The target was SatD, a bacterial protein of the SatD family. Its binding site was a surface formed by several helices and the loops beside them.

The target sequence, which may represent a single domain: MRKYSALIIDLKKSRDYKQTDRINLQNYIKNIISALNKIFGNVLELNVVFSAGDEVQGLFSSPQAAYLYLRLFNMLIRPVEIRAGIGIGEWSVRIDSGISTEQDGPAYHNARYAIDNVEDSLGYSTLLFSDSPNDIYINSAINTAAILVKNQSKYQNELFLLSELMYPIDIGGALQLDRFVELNSLIAQKNQIGYYTMWRSSRSISKCPLSVHLDLNLACSPIDALADEKQFYVSSGRVKGLPAKLAKLLGTSRQNMDKSIKAGNIYQARNSAVVALKLMNQYNLEDR

The starting binder, an 83-residue minibinder: DTEEVREKKRAQMRVLEEKIRELQKNLSDDEPQFILGFIDTLYIQLEAALNQSDGDDDFDLEDFFKKNFGISIDEFFDEFFNS

Predicted structure:
Amino acid sequence: MRKYSALIIDLKKSRDYKQTDRINLQNYIKNIISALNKIFGNVLELNVVFSAGDEVQGLFSSPQAAYLYLRLFNMLIRPVEIRAGIGIGEWSVRIDSGISTEQDGPAYHNARYAIDNVEDSLGYSTLLFSDSPNDIYINSAINTAAILVKNQSKYQNELFLLSELMYPIDIGGALQLDRFVELNSLIAQKNQIGYYTMWRSSRSISKCPLSVHLDLNLACSPIDALADEKQFYVSSGRVKGLPAKLAKLLGTSRQNMDKSIKAGNIYQARNSAVVALKLMNQYNLEDR
Amino acid sequence: DTEEVREKKRAQMRVLEEKIRELQKNLSDDEPQFILGFIDTLYIQLEAALNQSDGDDDFDLEDFFKKNFGISIDEFFDEFFNS
């Protein structure tokens, strides 16, 4: 039986927000999944939708696709904290509605098990579960990236997102990157959300990349995470010319951007995501 | 960081790089890619730690291995060569 990948994401402590902030956040999440469902259209078996409560759920053709979706979702929703589960397995109960929350099978059971068993004591926010003993290695790489991103300042988070918009991590051209323009409107919306306004109370609001209404018409130059590495270690998340492009976009020096990229561990977070994707590629999804 | 501190950090990373190259060279085609992925993740964590060590003259790669694994660098890599 072919294996699929279910993704479950829920929001940490969202009930602590004011009602107005919760409404704005729900609308923002709706717009995030609308945009990402278009970008991932070729690799979604069933669109990501709201499930019960503050949870979203969808079904993907591969764990790599599910992880890339989760990764972009997390970048767009920061500073809201999330946890996530990716379950690899069979899609044995298929309801004709095409709605993910009506489906069942090992993929969904494994995703539920994964999100319920995220190891907070390790600082983990995500778990992938396939019942393989090799999941632990994949989860180490996923969560190394997630921890590095969690430790970023607001400015570094926004640089990280801009870096991804310019040089998205892709898997062999699977993503519909002509739809990345959909993400530009989400950048504008972040300034309107109450939780983002709370970040604006920081002294550096004029320096934040996304709080400056950038007239972005970004040309996406994707990297292929599954391509052979040029170095003896994974390094493809580091893109030549990124500091210069960020410096031009933000009106600062290349040296300042090099320093900020280093301070934010932006290359390391990208390379750890590439490691996770390469390891997921070792799983046989067509085992019958 | 002074130039002396930067060179000391680079020298420590060169030791790690040589160990990784030696491991990669000596693995058979049958060795699990997951072990190589674990080593890549470790390398990334060390780079991130170095990025955060600016102004810290006391960064020590052996100390990192002892804190995180309870063994020396040599002992850590010996497990792979002896398996």

The binder's second helix supplied most of the starting interface, from F34, lying against target Y137, I138 and L279, to N51, beside target N265 and Q268. Its first helix leaned on target F232. All structures and outcomes described here were computed rather than measured.

The first design changed Q to M at position 45, and predicted binding improved. In the second helix, glutamine had hydrogen-bonded to target T144, whereas methionine rested against the same residue. Threonine offers a methyl group as well as a hydroxyl, so a nonpolar neighbour may have suited it better. M45 was carried forward.

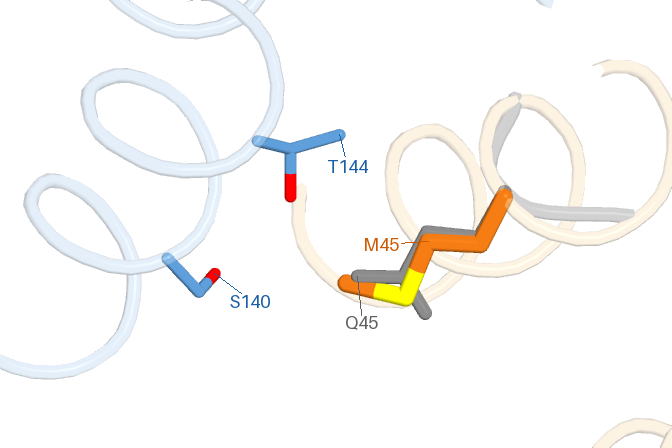
Q to M at position 45, with the old side chain in gray, the new one in orange, and target S140 and T144 in blue. In every panel, a dashed line is a polar contact in that particular model; the discussion ignores those that don't recur across predictions.

Introducing D to F at position 57 raised the binder's predicted affinity. The aspartate, in a loop, had made no lasting contact with the target. Phenylalanine reached target I147 and L148, probably extending the interface by covering these hydrophobic side chains. F57 joined M45 in the best design so far.

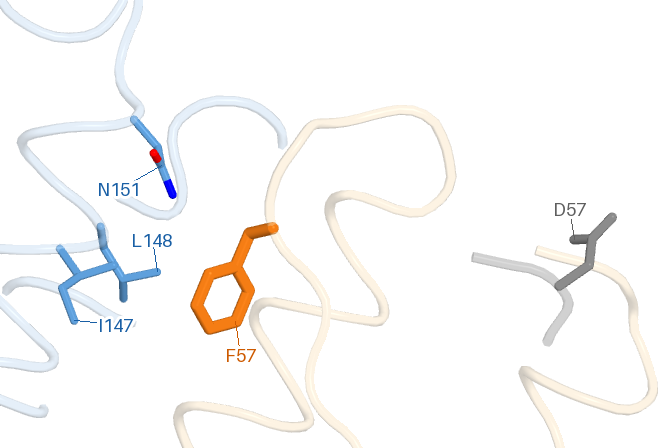
D to F at position 57, with target I147, L148 and N151.

Changing N to L at position 51 greatly impaired modelled binding. Asparagine had lain against target K262 and hydrogen-bonded to N265 and Q268. Leucine, similar in size but without a polar group, only grazed Q268. The binder shifted, and despite some new contacts, its D40 and Q52 lost their hydrogen bonds to the target backbone. N51 stayed.

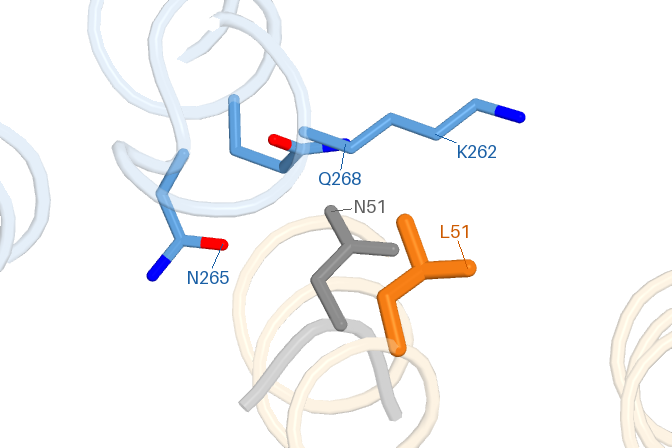
N to L at position 51, with target K262, N265 and Q268.

With A to D at position 48, predicted binding worsened sharply. Alanine had sat against target L148, and the mutant could not be placed reliably on the target. A charge beside that leucine would plausibly be costly to bury, and the mutation was dropped.

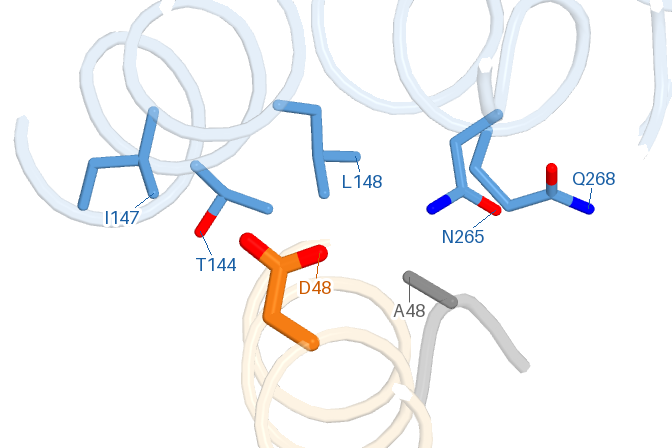
A to D at position 48, overlaid on the earlier pose near target L148, N265 and Q268.

Introducing A to Q at position 48 also greatly lowered predicted affinity, again leaving no dependable binding arrangement. Because glutamine is neutral, charge alone could not explain both results. More likely, the space beside target L148 was too tight or too nonpolar for either replacement. A48 was retained.

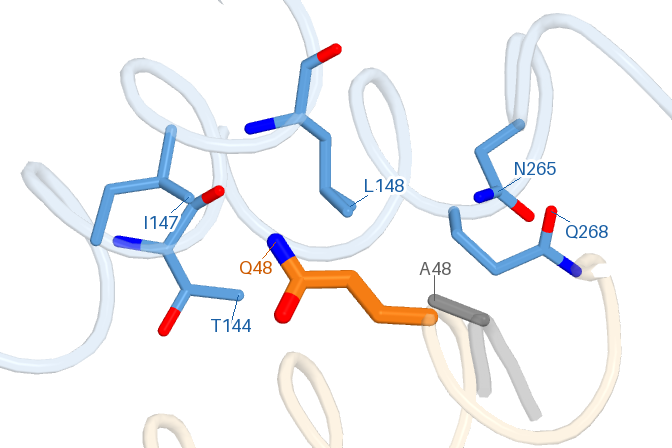
A to Q at position 48, overlaid on the earlier pose near target L148, N265 and Q268.

Changing T to W at position 41 severely impaired computed binding. Threonine had fitted against target S140 and T144, but with tryptophan the binder's placement became uncertain. The large ring system may have lacked room between the facing helices, and it was not kept.

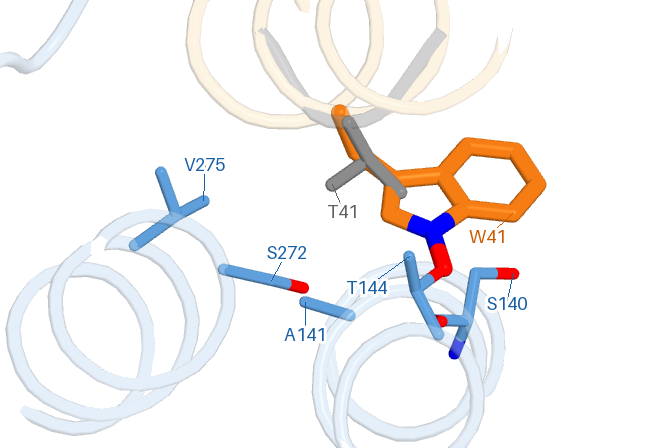
T to W at position 41, with target S140, A141 and T144.

With Q to N at position 24, D to M at position 40 and F to Q at position 57 together, predicted binding worsened. N24 preserved a hydrogen bond to the backbone of target F232 and added one to that of K230. M40 lay along target F232 to V234 but gave up aspartate's hydrogen bond to the V234 backbone, while Q57 lost touch with target I147 and L148. Either loss could have mattered, and none of the mutations was kept.

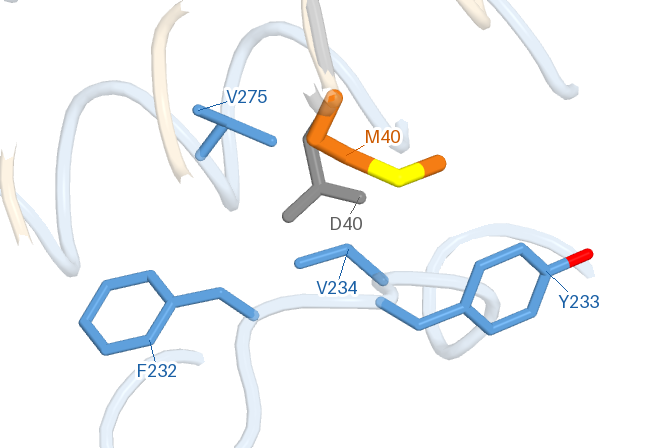
D to M at position 40, with target F232, Y233, V234 and V275.

Introducing T to S at position 41, I to T at position 73 and F to V at position 81 raised predicted affinity. Where threonine had touched target S140 and T144, serine hydrogen-bonded to S140 and met A141. Binder I44 also gained contact with target T144, and M45 with target I147. Positions 73 and 81, in the fourth helix, made no persistent target contact before or after. A closer fit around serine was a plausible cause, but it was not tested alone. All three mutations entered the best design so far.

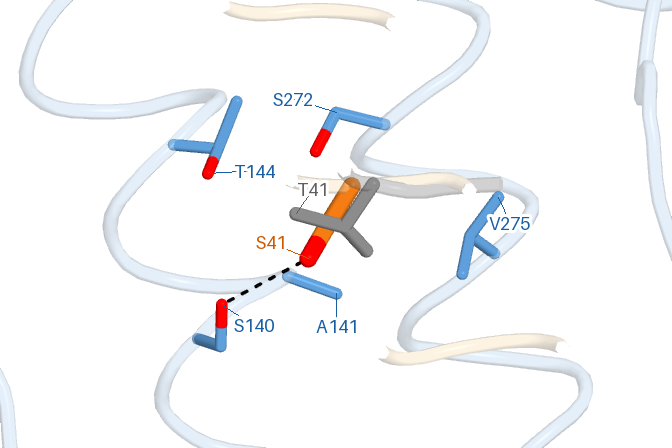
T to S at position 41, with target S140, A141 and T144.

Changing N to D at position 51 strongly impaired predicted binding. Aspartate kept the contact with target K262 and the hydrogen bond to Q268, but lost the bond to N265. Binder D40 also lost its bond to the target V234 backbone. Together with the leucine result, this suggested a need for asparagine's amide, which can both donate and accept hydrogen bonds. N51 remained.

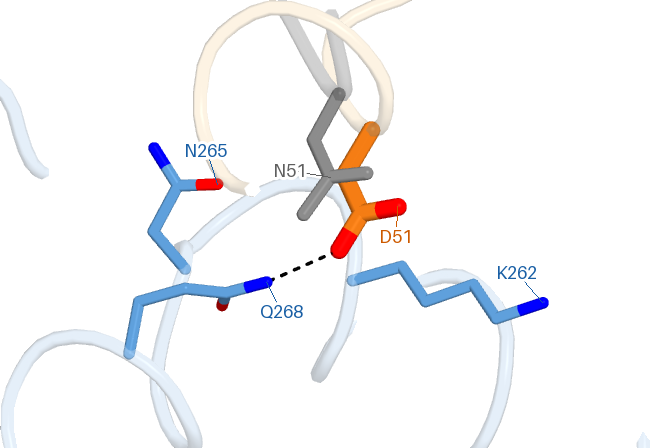
N to D at position 51, with target K262, N265 and Q268.

With F to L at position 38, K to L at position 67 and F to Q at position 69, modelled binding became much worse. Previously, F38 had rested on target Y137 and S140, K67 had brushed target S121 and L122, and F69 had covered target I136. No trustworthy complex emerged to show which change mattered, and the set was discarded.

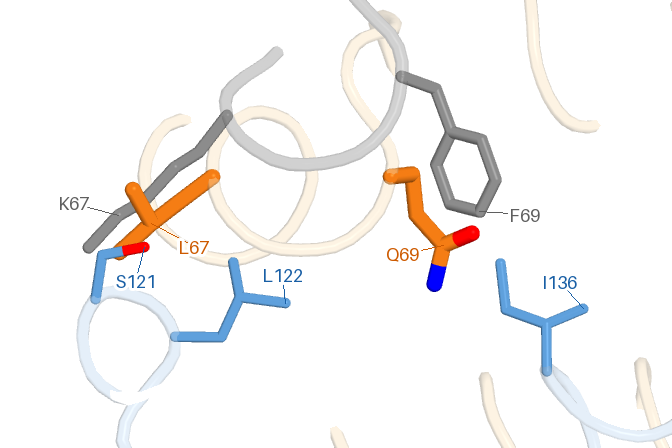
K to L at position 67 and F to Q at position 69, overlaid on the earlier pose near target S121, L122 and I136.

Introducing I to N at position 44 lowered predicted affinity. Isoleucine had nestled among target T144, Q268, N271 and S272. Asparagine hydrogen-bonded to S272, and binder E47 gained a bond to target Q268, but these apparently did not repay the lost packing. Even polar residues can line a pocket that favors a hydrophobic side chain. I44 stayed.

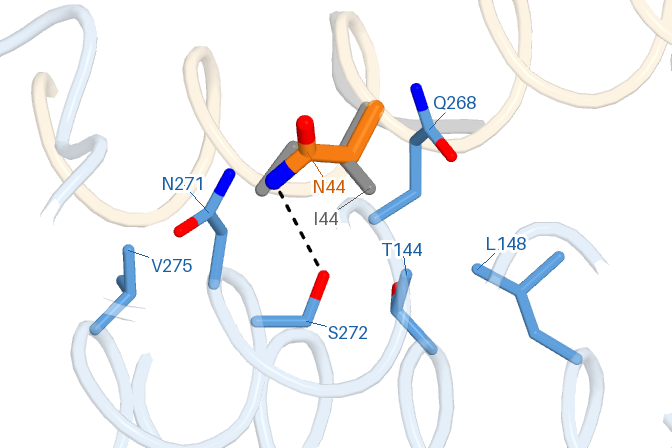
I to N at position 44, with target T144, Q268, N271 and S272.

Combining Y to W at position 43, I to N at position 44 and Q to L at position 52 greatly impaired computed binding, and left the binder without a reliable placement. Y43 had lain against target F232 and Y233, and Q52 had hydrogen-bonded to the backbone of target A263. The drop exceeded that with N44 alone, suggesting further harm from the bulkier ring, the loss of glutamine's amide, or both. The design was set aside.

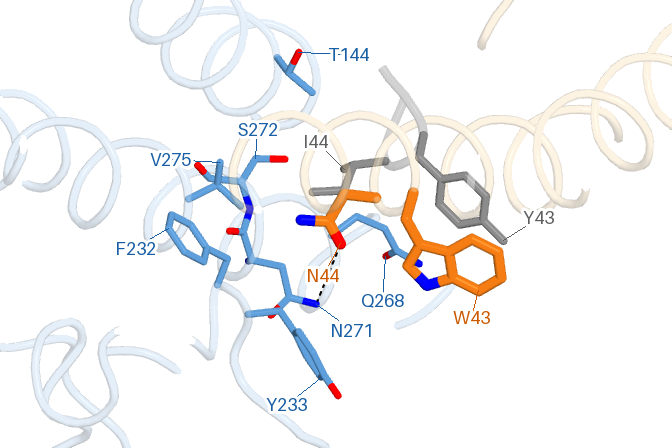
Y to W at position 43 and I to N at position 44, with target F232, Y233, Q268 and S272.

With F to Q at position 69 alone, predicted binding worsened greatly. Phenylalanine, in the third helix, had covered target I136, and glutamine yielded no convincing complex. The ring may have supplied an important hydrophobic contact, supported the binder's own fold, or both. F69 was retained.

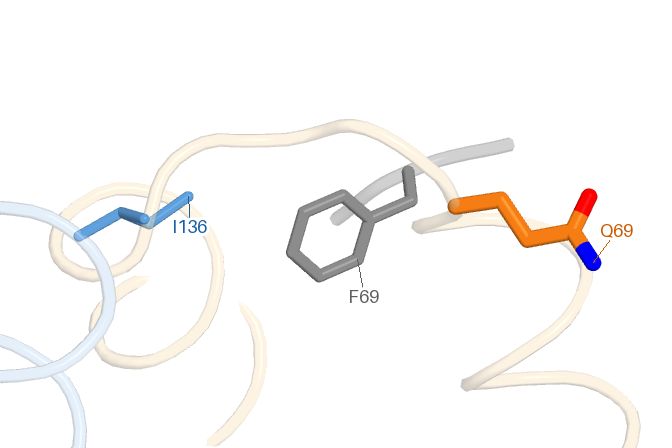
F to Q at position 69, overlaid on the earlier pose near target I136.

Introducing F to L at position 38 alone sharply lowered predicted affinity. Leucine still met target Y137 but no longer reached S140. Binder S41 lost its interactions with target S140 and A141, and M45 lost target I147. The aromatic ring seemed to help seat this stretch of helix, and F38 stayed.

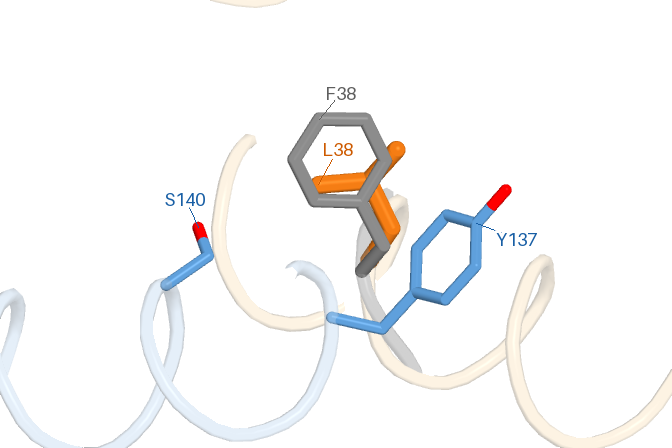
F to L at position 38, with target Y137 and S140.

Changing S to Y at position 41 greatly impaired modelled binding. Tyrosine reached further than serine, hydrogen-bonding to target S140 and T144 and touching A141 and V275, so its own contacts did not explain the result. Elsewhere, binder D40, E47 and A48 gained contacts while F34, I35 and L36 lost some. As with tryptophan, bulk may have disturbed the seating of the helix. S41 was kept.

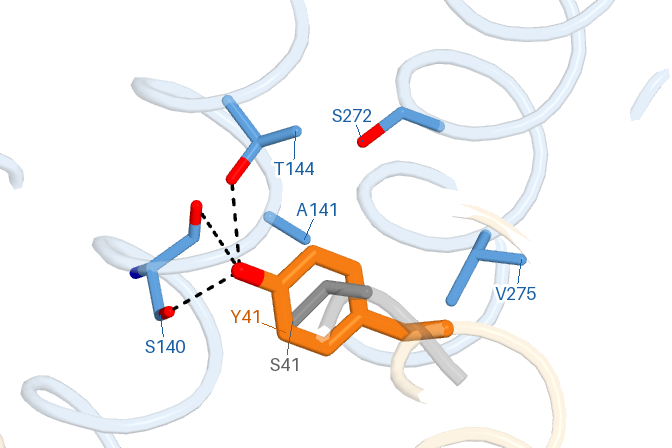
S to Y at position 41, with target S140, A141, T144 and V275.

The best design overall was the eighth, predicted to bind far better than the start and with a confidently modelled interface. It carried T to S at position 41, Q to M at position 45, D to F at position 57, I to T at position 73 and F to V at position 81.

Its sequence: DTEEVREKKRAQMRVLEEKIRELQKNLSDDEPQFILGFIDSLYIMLEAALNQSDGDFDFDLEDFFKKNFGISTDEFFDEFVNS

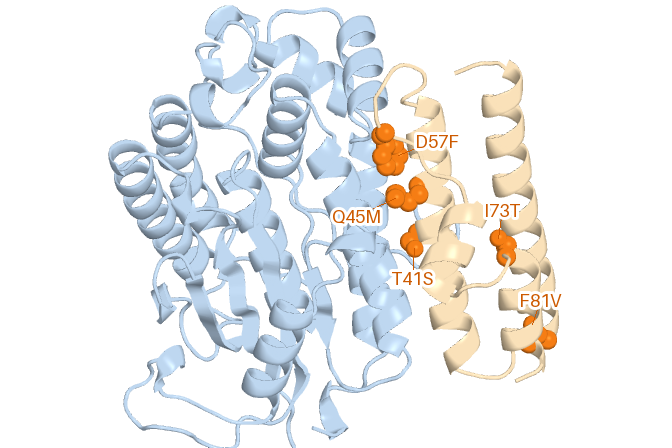
The final complex, with the target in pale blue, the binder in pale orange and the side chains that differ from the start as orange spheres.

Against SatD, the predictions favored a binder whose second helix carried the interface, with small side chains at positions 41 and 48, phenylalanine at 38 against target Y137 and S140, and hydrophobic residues at 44 and 45 around target T144. Beyond that helix, they favored phenylalanine at 57 over target I147 and L148, and at 69 over target I136. The preferred polar anchor was asparagine at 51, bonded to target N265 and Q268. Binder F34, D40, Y43 and Q52 also engaged the target, although none was tested alone. The changes to avoid, by these predictions, were bulky rings at 41, larger polar residues at 48, leucine at 38, polar replacements at 44 or 69, and loss of the amide at 51.